Mutating a nanobody against a gamma-glutamylcyclotransferase family protein

The target was a gamma-glutamylcyclotransferase family protein from Spirosomataceae, possibly a single domain of it: MEKLYNLFTYGTLMQGFDNPYARKLRLSANYIGKGYFNGKLFRVEWYPGALYEPDAPTRVHGEIYQLNSLEILNELDEYEDVLEDEAASLYVRKVVPVRCSQELVRDSQEVIIPCWAYLYNQPVTDLPLIENGYFKTTP

The starting binder was a nanobody (VHH), numbered here sequentially along its chain: EVQLVESGGGLVQTGGSLRLSCTASGSISSFNTVGWYRQVPGTQYELVAGIFDEDFKFYEDSVKGRFTISRDNAKNTLYLQMNSLKPEDTGMYYCAGYSFSIGYLSWGQGTQVTVSS

The site on the target combined strand residues, including Ile32, Val95, Arg99 and Ile112 to Pro114, with loop residues at Glu2 to Tyr5 and between Glu103 and Val111. The nanobody met it with CDR2, CDR3 and a stretch of framework. All structures and binding outcomes described here were computed, and none was measured. Each round mutated the incumbent, the best design up to that point, and was judged against it.

Round 1 changed Asp53 to Thr in CDR2, and the result was a far poorer predicted binder. The aspartate had rested against the target's Tyr5, whereas the variant could not be placed reliably on the target. Threonine lacks the charge and branches close to the backbone, and either difference might have disturbed the loop.

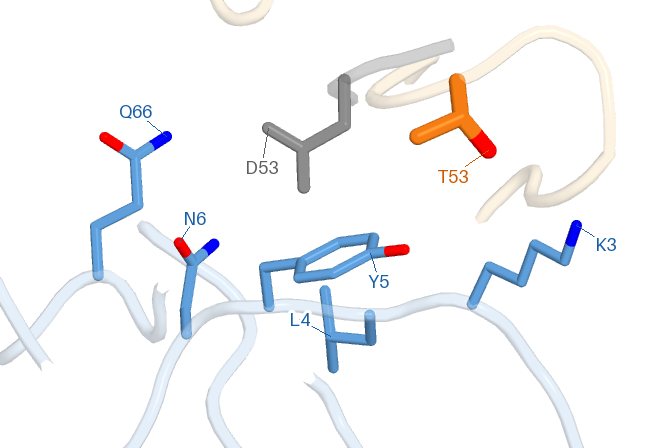
Asp53 to Thr, overlaid on the incumbent's pose near target Lys3 to Asn6 and Gln66, with the old side chain gray, the new one orange and target residues blue. The close-ups each come from a single predicted structure, whose polar contacts are dashed; the discussion ignores those that don't recur across predictions.

Round 2 tried Asp53 to Ile, which was predicted to impair binding severely. Again no dependable binding arrangement emerged. A hydrophobic side chain might seem a natural partner for the target's Tyr5, but aspartate often stabilizes turns by hydrogen bonding to nearby backbone, which isoleucine cannot do.

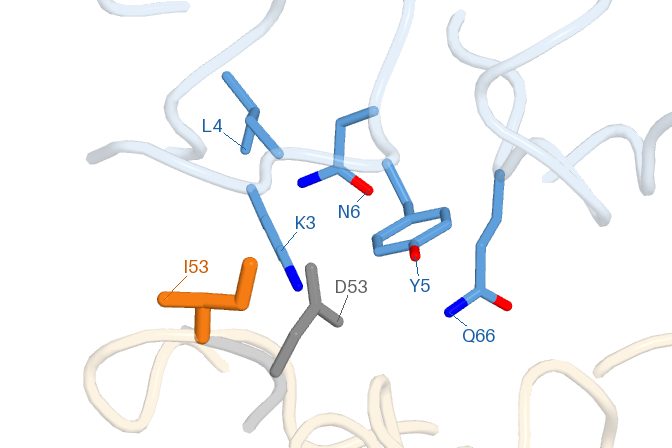
Asp53 to Ile, with target Lys3 to Asn6 and Gln66.

In round 3, Phe56 to Met, also in CDR2, made the modelled interaction much weaker. The phenyl ring had lain against the target's Glu2 and Leu4, and with methionine the nanobody's placement became uncertain. Methionine is hydrophobic but flexible, so the rigid, flat shape of the ring may have mattered.

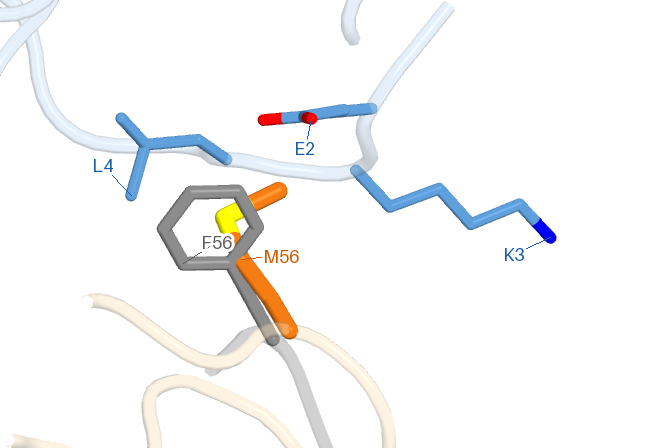
Phe56 to Met, overlaid on the incumbent's pose beside target Glu2, Lys3 and Leu4.

Round 4 combined Asp53 to Pro, Phe56 to Gln and Phe58 to Leu, with a strongly negative predicted effect. Besides altering the two positions already tested, it removed a CDR2 ring that had covered the target's Val95 and Pro114. No reliable complex was obtained, and the blame could not be divided among the mutations.

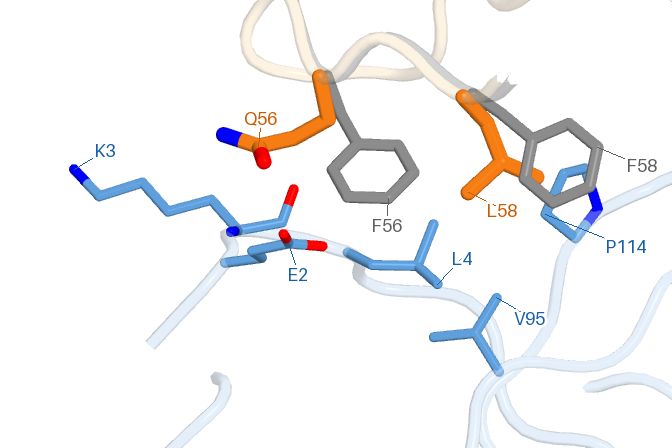
Phe56 to Gln and Phe58 to Leu, overlaid on the incumbent's pose with target Glu2 to Leu4, Val95 and Pro114.

Phe56 to Asn, in round 5, gave a much poorer predicted binder. The variant had no well-defined position on the target. A short polar amide probably could not replace the broad surface that phenylalanine had offered the target's Leu4 and Glu2.

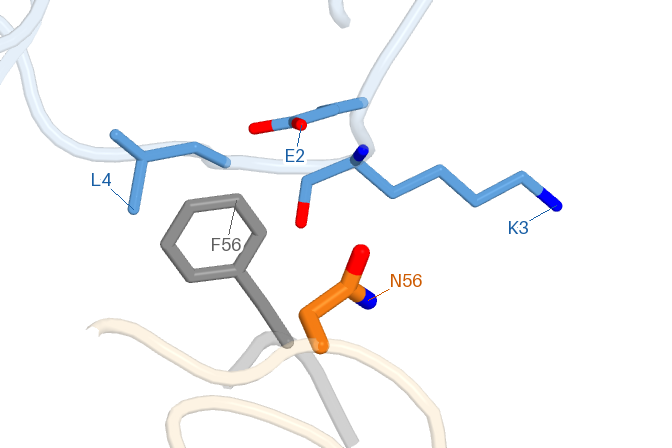
Phe56 to Asn, overlaid on the incumbent's pose next to target Glu2, Lys3 and Leu4.

Round 6 paired Phe52 to Trp with Asp53 to Met, and the modelled interaction weakened greatly. The original residues had touched the target's Pro114 and Tyr5, respectively, but the variant's docking was too uncertain to interpret. Since replacing Asp53 alone had already been costly, this said little about tryptophan at position 52.

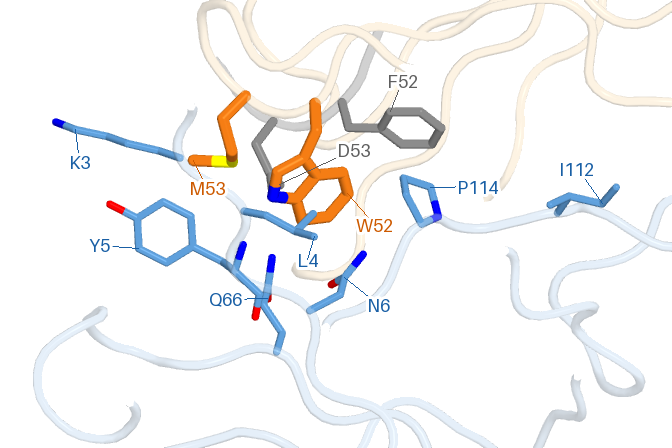
Phe52 to Trp and Asp53 to Met, with target Lys3 to Asn6, Gln66, Ile112 and Pro114.

For round 7 the mutation was Phe56 to His, and its predicted effect was sharply negative. No trustworthy complex remained. Histidine is aromatic, but smaller and more polar than phenylalanine, which suggested that the target's Glu2 and Leu4 were better served by a larger, greasier ring.

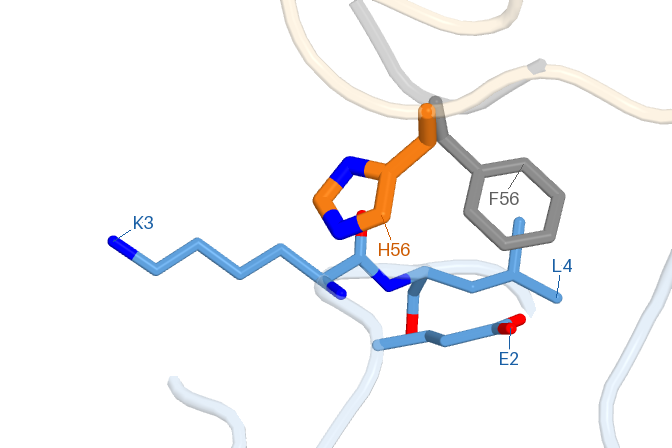
Phe56 to His, overlaid on the incumbent's pose by target Glu2, Lys3 and Leu4.

Round 8 changed Phe100 to Leu in CDR3 and was predicted to impair binding. Phenylalanine had nestled among the target's Asn6, Ile32, Gln66 and Ile113, while the leucine variant lacked a convincing placement. Leucine may have been too small to span that patch. The starting design was still the incumbent.

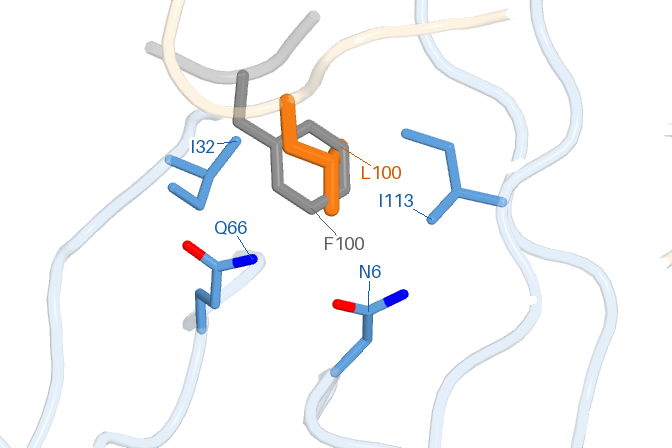
Phe100 to Leu, among target Asn6, Ile32, Gln66 and Ile113.

Round 9 changed Glu54 to Ser in CDR2, producing a better predicted binder that became the incumbent. Glutamate had only grazed the target's Lys3, and serine made no consistent contact at this stage, so the contacts did not explain the gain. One possibility was relief of charge crowding between the binder's Asp53 and Asp55.

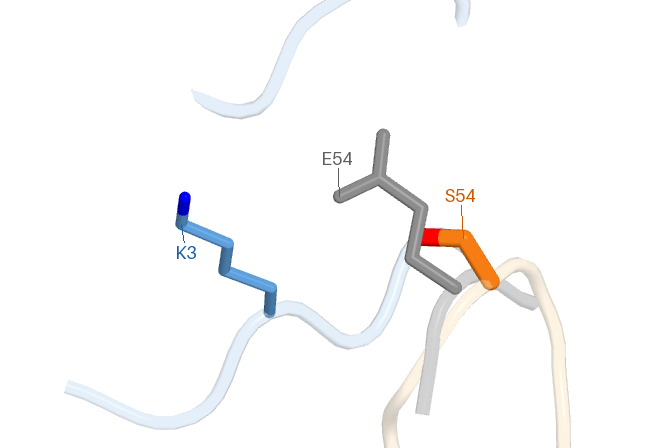
Glu54 to Ser, near target Lys3.

In round 10, Leu105 to Tyr in CDR3 weakened the modelled interaction and was dropped. Leucine had leaned on the target's Val111. Tyrosine instead lay against the target's Leu104 and Val105 and hydrogen bonded to the backbone of Arg106. The new contacts looked attractive, but may have come at the cost of a less comfortable fit.

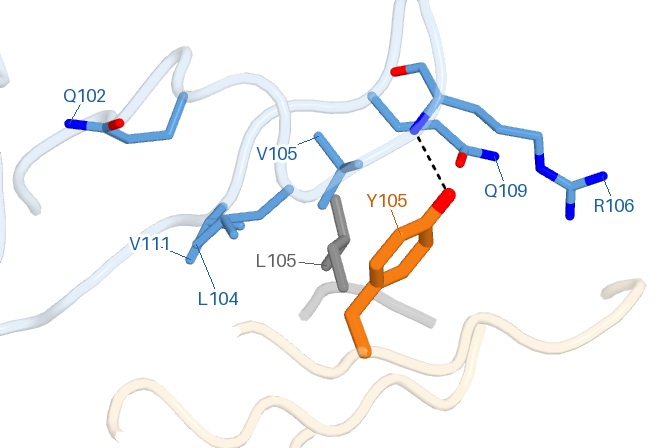
Leu105 to Tyr, with target Gln102, Leu104 to Arg106, Gln109 and Val111.

Round 11 made Phe58 to Tyr and Tyr98 to Ala together. The predicted effect was strongly positive, and both were kept. In the incumbent, Phe58 had touched just the target's Pro114, while tyrosine also reached Val95. In CDR3, Tyr98 had met the target's Gln102 and Val111, and alanine met Leu104 and Val111.

Nearby, the binder's Phe100 gained the target's Leu104 and lost Gln66, and the binder's Leu105 gained the target's Val105. Removing a bulky ring may have let the target loop settle against CDR3, although neither mutation was tested alone.

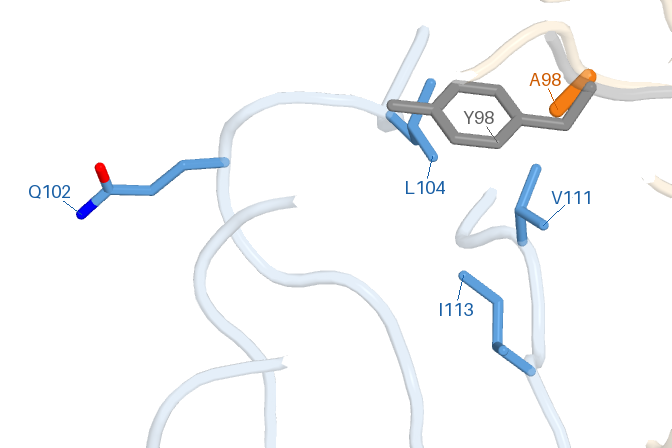
Tyr98 to Ala, with target Gln102, Leu104, Val111 and Ile113.

Phe56 to Tyr, in round 12, was predicted to improve binding and joined the incumbent. The ring kept the target's Glu2 and Leu4 and added Lys3, while the binder's Phe100 regained the target's Gln66. Unlike methionine, asparagine or histidine, tyrosine preserves the six-membered ring, and its hydroxyl plausibly suited the charged surroundings.

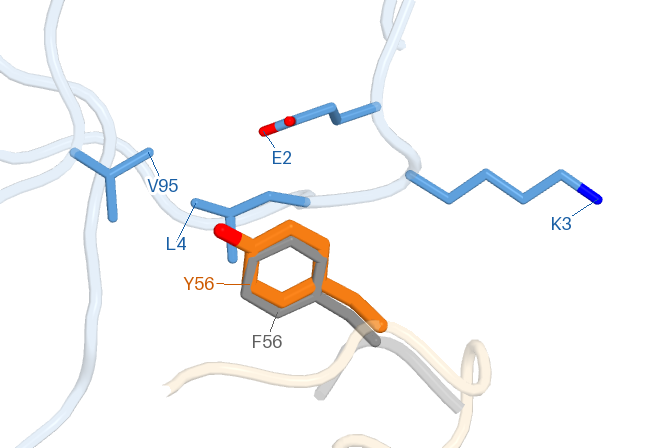
Phe56 to Tyr, with target Glu2 to Leu4 and Val95.

Round 13 tested Leu105 to Tyr on this newer incumbent, and the modelled interaction became much weaker. By then leucine touched the target's Leu104, Val105, Arg106 and Val111, and its backbone hydrogen bonded to Arg106. Tyrosine lost Arg106 altogether. The binder's Tyr45 picked up the target's Ser108, but binder Glu46 lost its salt bridge to target Arg99, binder Phe52 lost target Ile113, and binder Ala98 lost target Leu104. In this setting, the larger ring appeared to shift the wider interface.

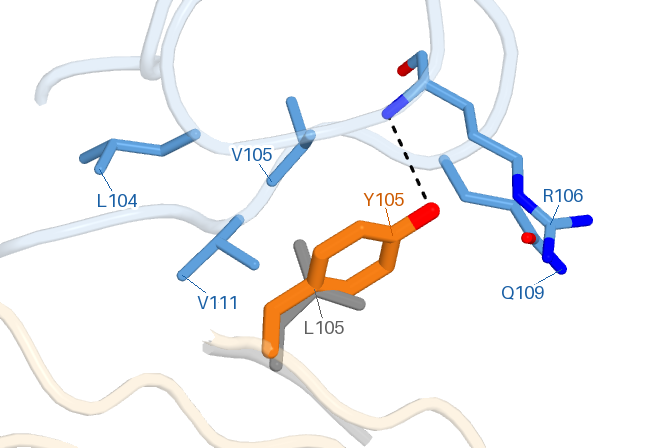
Leu105 to Tyr, beside target Leu104 to Arg106, Gln109 and Val111.

Round 14 combined Ser54 to Ala, Tyr56 to Phe and Tyr104 to Trp, giving a far poorer predicted binder. In the incumbent, Ser54 now hydrogen bonded to the backbone of the target's Lys3 and touched Tyr5, and alanine did neither. Phe56 also gave up the target's Lys3, while CDR3 position 104 only brushed the target's Leu104 with either ring. The salt bridge to target Arg99 and the binder's Phe52 contact with target Ile113 disappeared too. Losing both CDR2 hydroxyls was a plausible cause, but tryptophan could not be cleared.

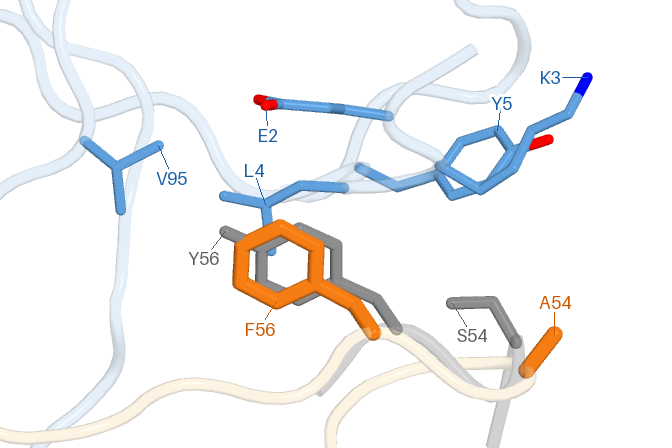
Tyr56 to Phe and Ser54 to Ala, with target Glu2 to Tyr5 and Val95.

In round 15, Asn32 to Asp in CDR1 was predicted to impair binding greatly. Asparagine had made only glancing contact with the target's Gln66, and aspartate made nothing lasting. The binder's Phe100 lost Gln66 as well, and the salt bridge to target Arg99 broke. That was a large response to replacing an amide with a similarly sized acid.

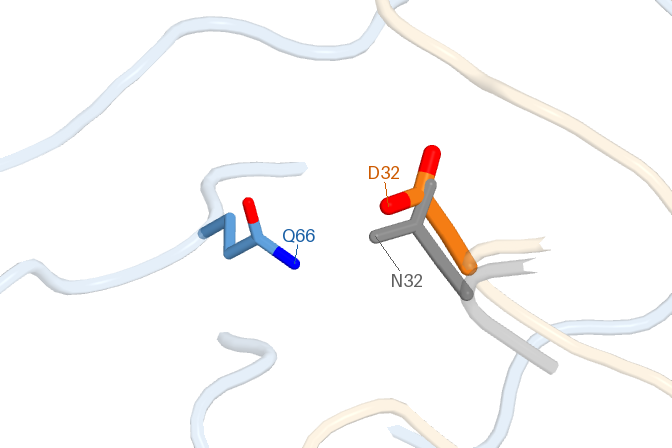
Asn32 to Asp, near target Gln66.

Round 16 tried Asn32 to Ala, and the predicted effect was strongly negative. Alanine did not engage the target, and the binder's Ala98, Phe100 and Leu105 lost the target's Leu104, Gln66 and Arg106, respectively. Since a neutral replacement was also costly, charge alone was an unlikely explanation. The asparagine amide may have helped hold the neighboring CDR3 in shape.

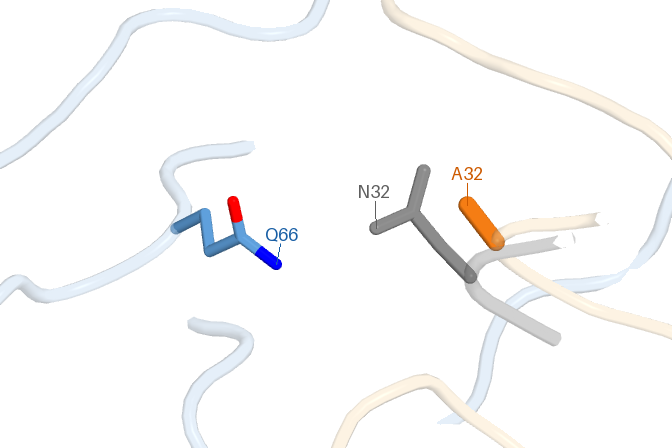
Asn32 to Ala, near target Gln66.

Round 17 brought together Thr33 to Ile, Gly103 to Leu and Leu105 to Tyr. The modelled interaction got stronger, and all three were carried forward. In CDR1, isoleucine reached the target's Pro114, where threonine had made no stable contact. In CDR3, Leu103 rested on the target's Glu103 and Leu104, which glycine had only skimmed. Tyr105 retained all of leucine's partners and hydrogen bonded to the backbone of the target's Arg106.

The gain came despite losing the salt bridge to target Arg99 and the contacts of binder Ala98 and Phe100 with target Leu104 and Gln66. Tyr105 had been harmful alone, so its companions either accommodated it or outweighed its cost.

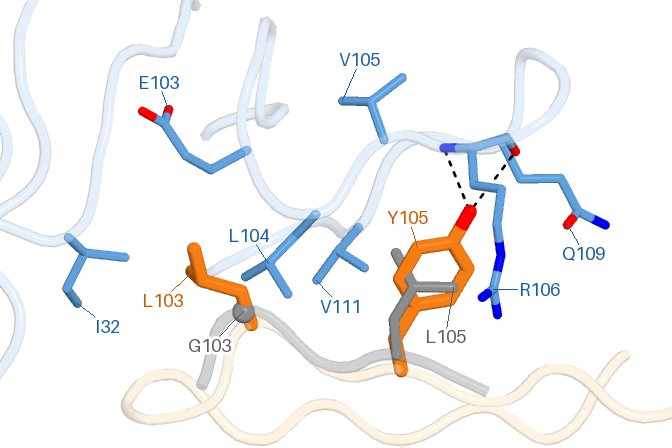
Leu105 to Tyr and Gly103 to Leu, with target Ile32, Glu103 to Arg106, Gln109 and Val111.

Round 18 changed Leu103 to Ser, which left predicted binding about the same, and the incumbent stayed. Serine scarcely reached the target's Glu103 and Leu104, so leucine's packing there seemed to contribute little. That made Ile33 an appealing explanation for the previous gain, though it was never isolated.

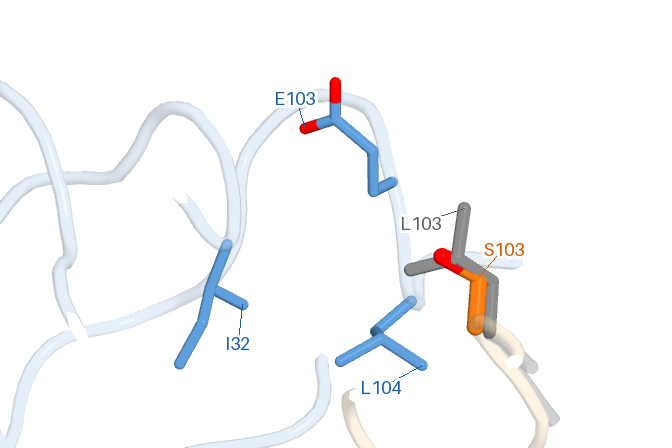
Leu103 to Ser, with target Ile32, Glu103 and Leu104.

The best design overall came from round 17 and was a far better predicted binder than the start, with a confidently modelled interface. It carried Thr33 to Ile, Glu54 to Ser, Phe56 to Tyr, Phe58 to Tyr, Tyr98 to Ala, Gly103 to Leu and Leu105 to Tyr.

Its sequence was: EVQLVESGGGLVQTGGSLRLSCTASGSISSFNIVGWYRQVPGTQYELVAGIFDSDYKYYEDSVKGRFTISRDNAKNTLYLQMNSLKPEDTGMYYCAGASFSILYYSWGQGTQVTVSS

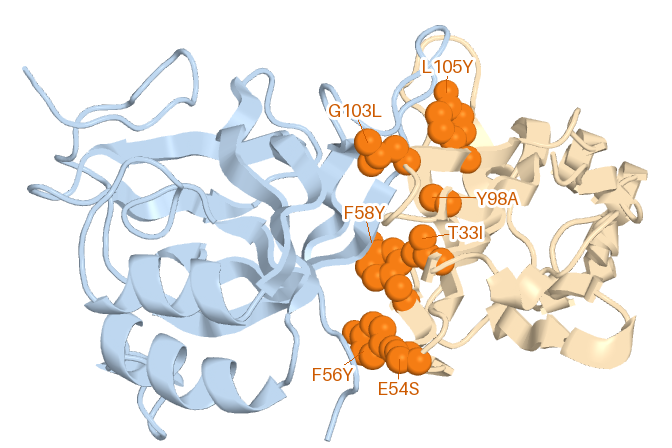
The whole final complex, with the target pale blue, the binder pale orange and side chains that differ from the start as orange spheres.

Taken together, the predictions favored hydrophobic and aromatic cover for the target's strands. The binder's Ile33, Leu47, Phe52 and Tyr58 gathered around target Pro114, and binder Phe100 lay on target Ile32 and Ile113, where leucine was a poorer substitute. The framework supplied hydrogen bonds that were never tested by mutation, from binder Tyr37 to the backbone of target Ile112, binder Gln44 to target Tyr36 and Asn38, and the backbone of binder Tyr45 to target Arg99.

Against the target's Glu2 to Tyr5, the predictions favored serine at binder position 54 and a six-membered ring at 56, preferably tyrosine. Facing the target's Glu103 to Val111 loop, they favored a small residue at binder position 98, at least alongside Tyr58, and accepted leucine or serine at 103. They argued against replacing the binder's Asn32 or Asp53 despite their modest contacts, against flexible or smaller polar residues at 56, and against introducing Tyr105 without the accompanying changes at 33 and 103.